Student: The target is the DUF5615 family PIN-like protein from Truepera sp., possibly just one domain of it, and the binder is a nanobody.

Target sequence: MKFLTDEHIPPALLRGLLRERPKLDIAEVRKAGLVGKPDPLILERAAAEGRILITRDVSTMPDYAYARVKAGLPMPGVFIWRRKASIGEVLASLLLITAVSQEEEWDQQVIYVPLD

Starting nanobody: QVQLQESGGGLVQAGGSLRLSCAASGRDFDIFLMGWFRQAPGKEREFVAAIFGFRNRTNYADSVKGRFTISRDNAKNTVYLQMNSLKPEDTAVYYCAAIVMDEDRGFYLYWGQGTQVTVSS

Residues are numbered sequentially along each chain, without an antibody numbering scheme. How does this design sit on the target?

Tutor: The structures and binding outcomes here all come from computation, and none has been measured. The nanobody covers a largely helical stretch of the target from L96 to W106, along with nearby strand and loop residues. Its framework residues F37, F47 and W111, with L33 of CDR1, lie against a hydrophobic patch formed by target L96, A99 and V100. F32 of CDR1 rests on target E105 and W106.

In CDR2, F52 meets target E105, N59 hydrogen-bonds to the backbone of target V100, and R57 makes salt bridges with target E104 and E105 and a hydrogen bond to Q102. In CDR3, I99 and L109 touch target L115, F107 lies against target W106 and I111, R105 reaches target Y66, and Y108 meets target D116.

Student: What does the mutation F32E in CDR1 do?

Tutor: It gives a predicted loss. The phenylalanine ring lies against target E105 and W106, whereas the glutamate variant cannot be placed reliably. Losing an aromatic partner for W106 is a plausible cost, as is putting a negative charge beside E105. The starting design remains our reference, meaning the best design so far, on which each new variant is built.

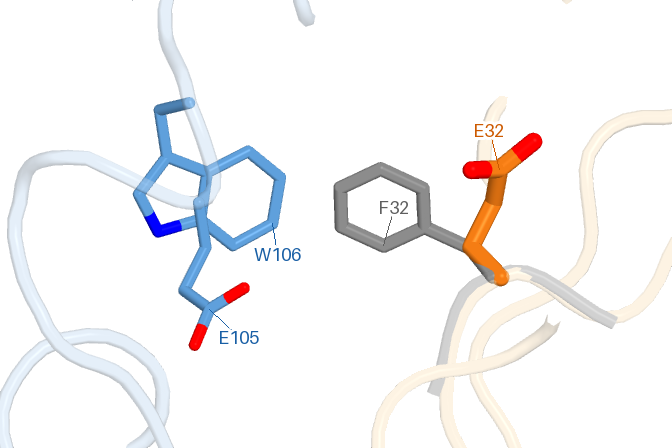
F32E is overlaid on the earlier pose, with the old side chain in gray, the new one in orange, and target E105 and W106 in blue. The close-ups each come from a single predicted structure, whose polar contacts are dashed; a bond that most other predictions lack is treated as absent in the text.

Student: How about F52Y in CDR2?

Tutor: This variant ranks lower than the reference. F52 sits against target E105, and with tyrosine the prediction finds no dependable binding arrangement. The only addition is a hydroxyl, which suggests there is little spare room around the ring.

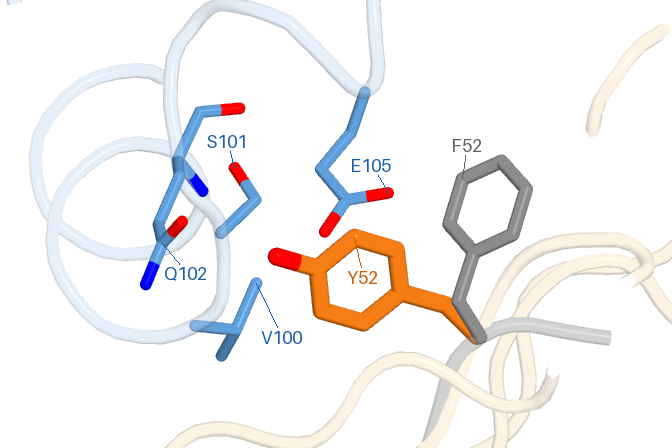
F52Y is overlaid on the earlier pose beside target V100, S101, Q102 and E105.

Student: And R105G in CDR3?

Tutor: It comes out about level in the prediction, so the reference keeps R105. Arginine leans on target Y66, while glycine only grazes target V110. Since a whole side chain can go with so little effect, the Y66 contact probably contributes little.

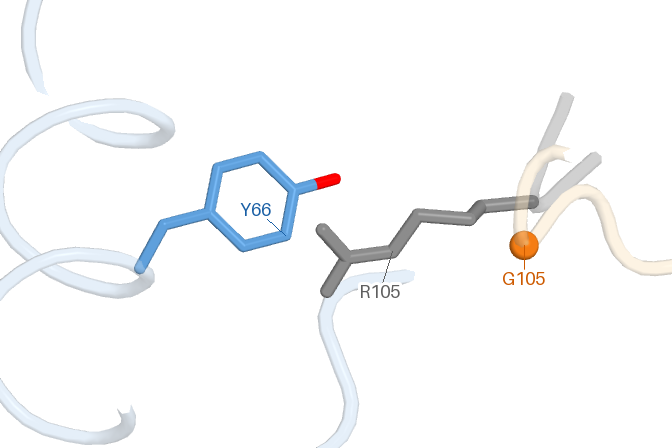
R105G is shown with target Y66.

Student: What happens with Y108H, also in CDR3?

Tutor: That is a predicted gain, and the variant becomes the reference. Tyrosine simply rests against D116, in a target loop, while histidine forms a hydrogen bond to it. The smaller ring seems to put a nitrogen donor where the aspartate can accept it.

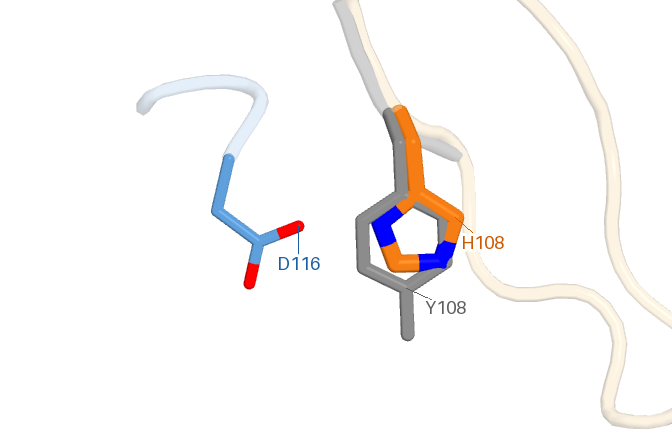
Y108H is shown next to target D116.

Student: What about its neighbor, with L109M?

Tutor: It falls far behind in the prediction. L109 nestles against target L115, and its backbone hydrogen-bonds to the backbone of target D116. With methionine, no trustworthy pose emerges. Leucine's compact, branched shape may hold this part of CDR3 in place better than a flexible chain does.

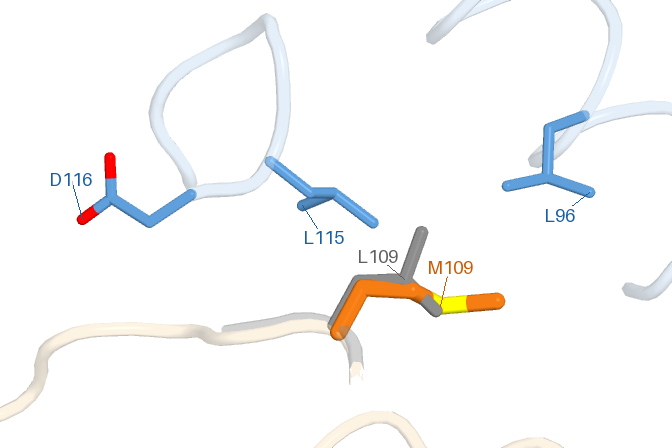
L109M is shown with target L96, L115 and D116.

Student: How does F52G in CDR2 fare?

Tutor: It is a far better predicted binder, so the reference now carries both Y108H and F52G. In the previous reference, F52 contacts target S101 and E105, whereas glycine hardly reaches E105. The additions appear around it: binder L33 meets target S101, binder A50 meets target V100, and binder R57 regains a hydrogen bond to target Q102, although it loses its salt bridge with E105.

My inference is that removing the ring lets its neighbors settle against the target. That also fits the loss with the bulkier tyrosine. A side chain can touch the target and still be in the way.

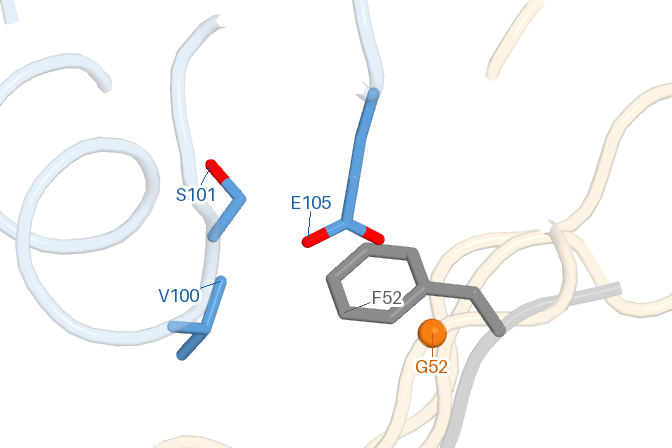
F52G is shown beside target V100, S101 and E105.

Student: What does F107Y do in CDR3?

Tutor: It produces a large predicted loss. In the reference, F107 lies against target W106, Q109 and I111. Tyrosine keeps the W106 and I111 contacts and hydrogen-bonds to Q109, but binder I99 loses touch with target W106. Accommodating the hydroxyl may disturb the hydrophobic packing by more than the new bond repays.

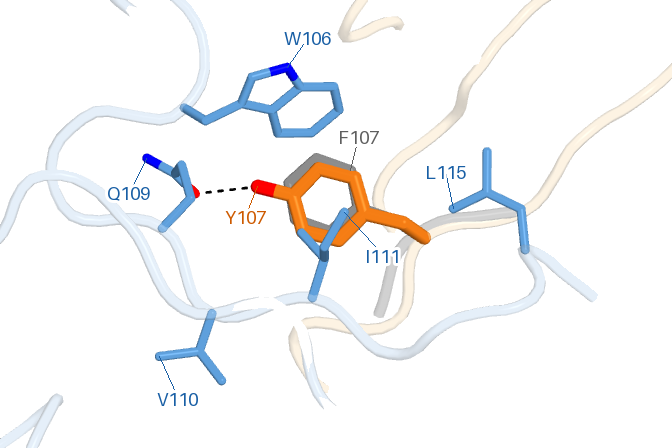
F107Y is shown among target W106, Q109, V110, I111 and L115.

Student: And F32W in CDR1?

Tutor: That variant ranks far lower. Tryptophan makes no consistent contact to replace those of F32 with target E105 and W106. Binder L33 trades target S101 for those two residues, binder N59 switches its backbone partner from target V100 to A99, and binder R57 loses its hydrogen bond to target Q102. The larger ring apparently does not fit where phenylalanine does.

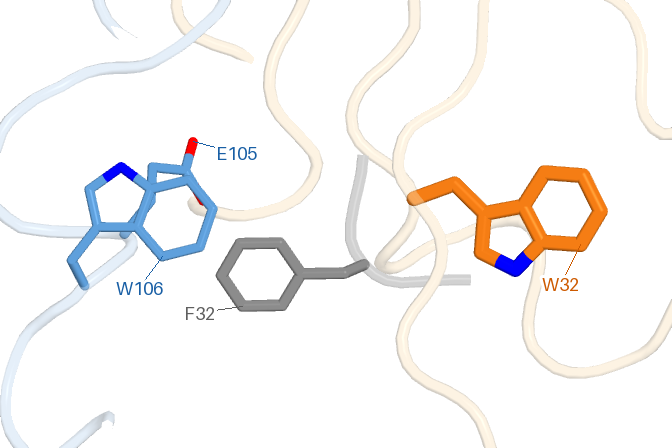
F32W is shown with target E105 and W106.

Student: What if the tryptophan goes into CDR3, as F107W?

Tutor: The prediction puts it far behind the reference. Like phenylalanine, it touches target W106, Q109 and I111, and it adds a hydrogen bond between its backbone and that of target D116. However, binder H108 loses its hydrogen bond to D116, and binder R105 leaves target Y66. The extra bulk probably displaces the loop, and the earlier variants point to the H108 bond as the more important loss.

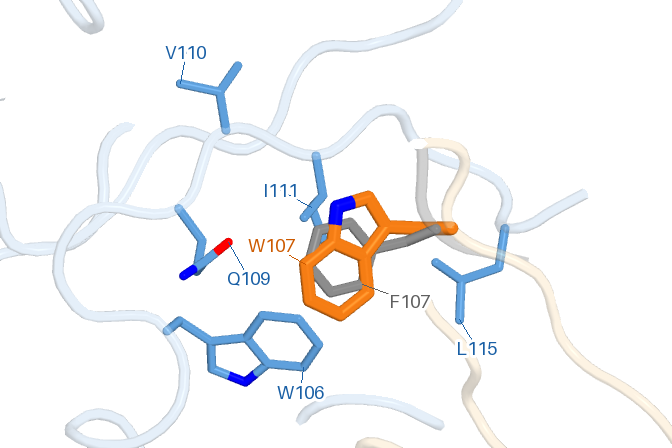
F107W is shown with target W106, Q109, V110, I111 and L115.

Student: How does L109M do now that the reference has G52?

Tutor: It is again a far poorer predicted binder. Methionine touches target S93, L96 and L115, but lacks leucine's backbone bond to target D116, and the nanobody shifts. Binder F37 and F47 come off target V100, and binder R57 loses its salt bridge with target E104. New contacts, such as binder F37 with target A92, do not appear to compensate.

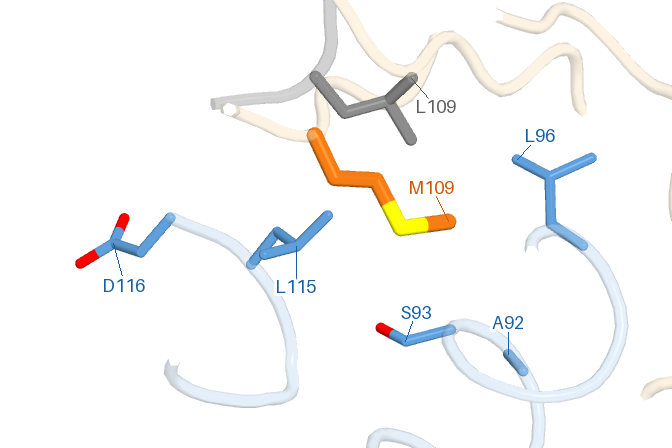
L109M is shown with target A92, S93, L96, L115 and D116.

Student: What comes of F32G in CDR1?

Tutor: A large predicted loss. Glycine has no side chain to lay against target E105 and W106, and the variant's placement becomes uncertain. Taken with glutamate and tryptophan, this suggests that the site needs a nonpolar group of about phenylalanine's size.

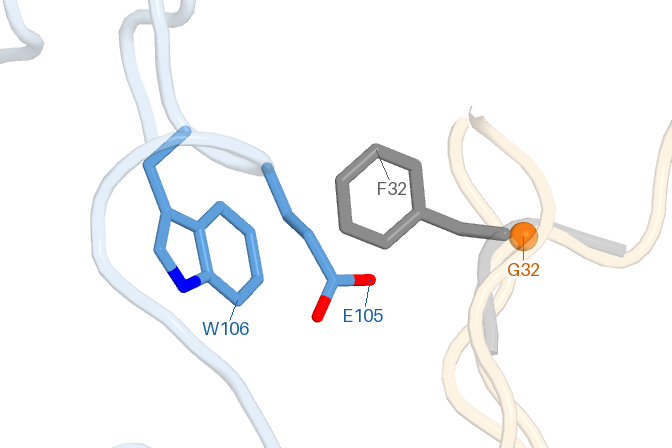
F32G is overlaid on the earlier pose near target E105 and W106.

Student: And R57L in CDR2?

Tutor: Predicted binding is essentially unchanged, and the reference keeps arginine. R57 offers a hydrogen bond to target Q102 and a salt bridge with target E104. Leucine instead rests against Q102 and E105, while the backbone of binder T58 picks up a hydrogen bond to Q102. These replacements may balance the losses, particularly as surface salt bridges compete with water and often add little.

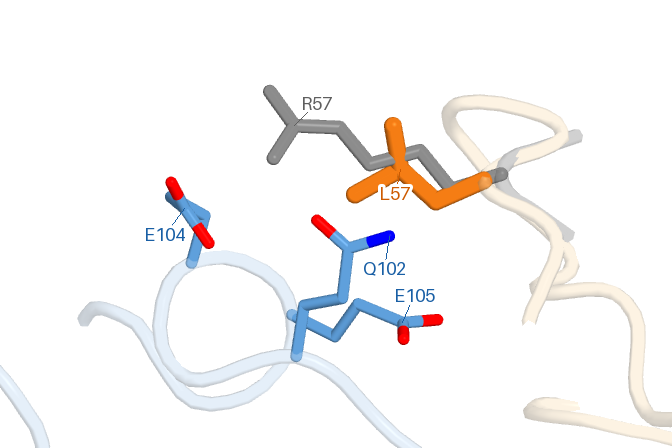
R57L is shown beside target Q102, E104 and E105.

Student: How does H108N in CDR3 compare?

Tutor: It ranks far below the reference. Histidine both touches target D116 and hydrogen-bonds to it, while the asparagine variant has no convincing pose. Asparagine can donate hydrogen bonds too, so the reach or shape of the histidine ring probably matters.

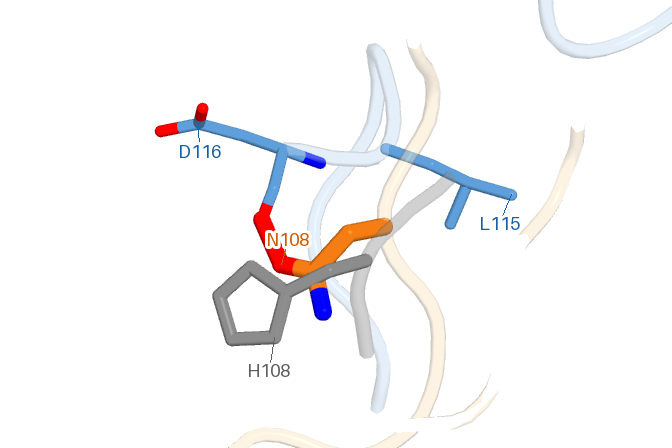
H108N is shown with target L115 and D116.

Student: And H108R at the same position?

Tutor: That comes out behind in the prediction. Arginine only brushes target D116, and the hydrogen bond is gone. A positive charge near an aspartate sounds attractive, but this long, flexible side chain seems unable to position it usefully.

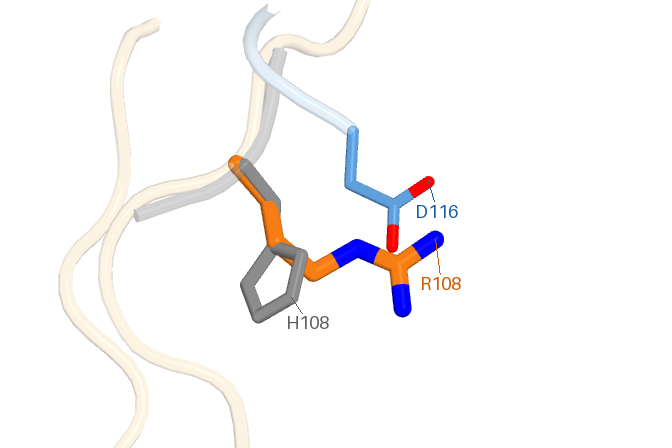
H108R is shown near target D116.

Student: What about F107R, one residue earlier?

Tutor: It makes a much poorer predicted binder. Arginine still touches target W106 and hydrogen-bonds to Q109, but loses phenylalanine's contact with I111. The nanobody slides, with F37 and F47 leaving target V100 and F37 meeting target A92 and L95. As with tyrosine, a bond to Q109 seems a poor exchange for a well-fitted nonpolar ring.

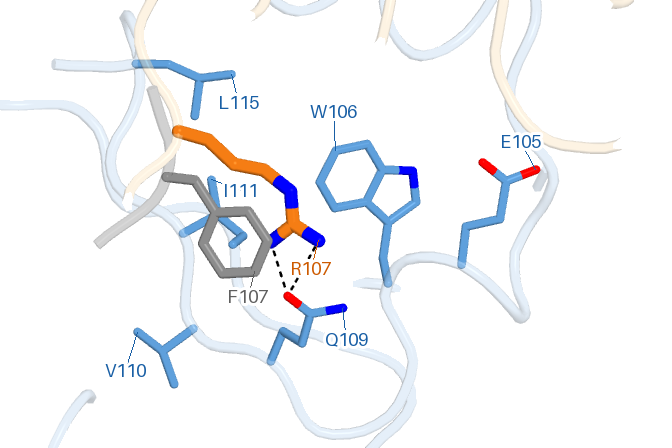
F107R is shown with target residues including W106, Q109 and I111.

Student: What is the effect of I99S in CDR3?

Tutor: The predicted loss is large. In the reference, isoleucine spans target W106 and L115. Serine holds no lasting contact, and the nanobody adopts a different pose. A small polar side chain presumably cannot fill the space between those hydrophobic residues.

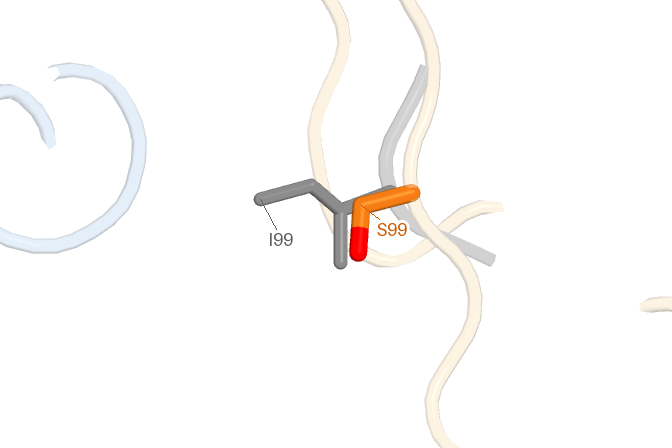
I99S is shown with the old binder laid onto the new pose and no target residue close enough to draw.

Student: How does N59R in CDR2 turn out?

Tutor: It ranks much lower. In the reference, N59 hydrogen-bonds to target Q102 and the backbone of target V100, but with arginine the complex cannot be modelled with confidence. The short amide likely suits a close approach that leaves no room for a long, charged chain.

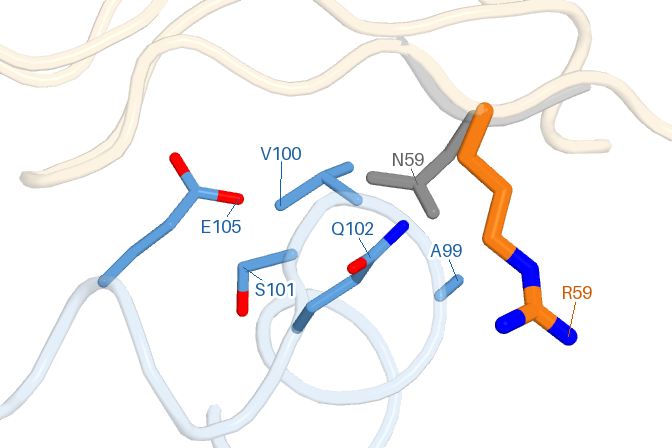
N59R is overlaid on the earlier pose with target A99, V100, S101, Q102 and E105.

Student: What about A50I, also in CDR2?

Tutor: It lands far behind in the prediction. Alanine's methyl group sits against target V100, and the isoleucine variant has no reliable placement. Although isoleucine is more hydrophobic, it probably overfills the space beside that valine.

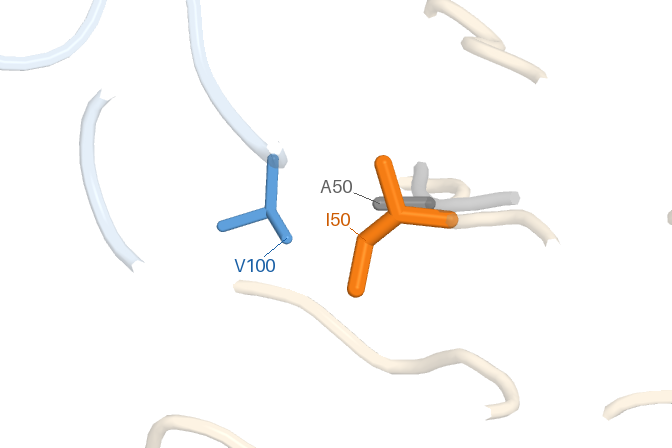
A50I is shown next to target V100.

Student: And L109Y in CDR3?

Tutor: That is a large predicted loss. Leucine provides the contact with target L115 and the backbone bond to target D116, while tyrosine leaves the pose unresolved, so there are no new contacts to explain the result. Together with methionine, it suggests that leucine's particular shape matters here.

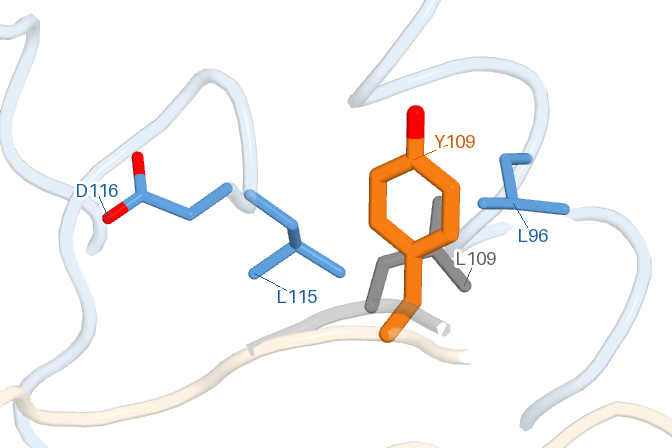
L109Y is shown with target L96, L115 and D116.

Student: Which design is best overall?

Tutor: The one carrying F52G and Y108H. It is a far better predicted binder than the starting design, and its interface is modelled with confidence.

Its sequence is: QVQLQESGGGLVQAGGSLRLSCAASGRDFDIFLMGWFRQAPGKEREFVAAIGGFRNRTNYADSVKGRFTISRDNAKNTVYLQMNSLKPEDTAVYYCAAIVMDEDRGFHLYWGQGTQVTVSS

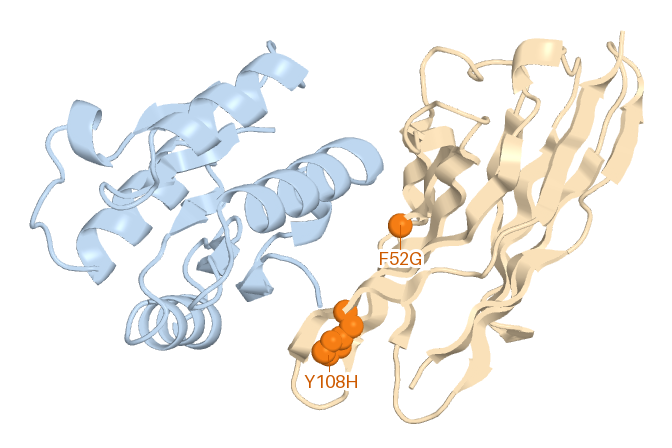
The whole final complex is shown with the target in pale blue, the binder in pale orange, and the mutations F52G and Y108H as orange spheres.

Student: So what does this target want from a binder?

Tutor: The predictions favor closely fitted hydrophobic contacts in two areas. Target L96, A99 and V100 are covered by binder L33, F37, F47, A50 and W111, though only A50 is varied here. Target W106, I111 and L115 are met by binder F32, I99, F107 and L109. Phenylalanine is preferred at 32 and 107, and branched aliphatic side chains at 99 and 109.

Among the binder's polar contacts, the predictions favor well-placed hydrogen bonds: histidine at 108 for target D116, and asparagine at 59 for target Q102 and the V100 backbone. They also favor small residues in CDR2, with alanine at 50 and glycine at 52, apparently so that the surfaces can come close. Binder positions 57 and 105 look more tolerant, on the evidence of one mutation each.

The changes to avoid are extra bulk at 50, 52 or 59, larger rings at 32 or 107, methionine or tyrosine at 109, and tiny, polar or charged replacements for the hydrophobic anchors. In these predictions, a new hydrogen bond does not make up for disturbing the fit around it.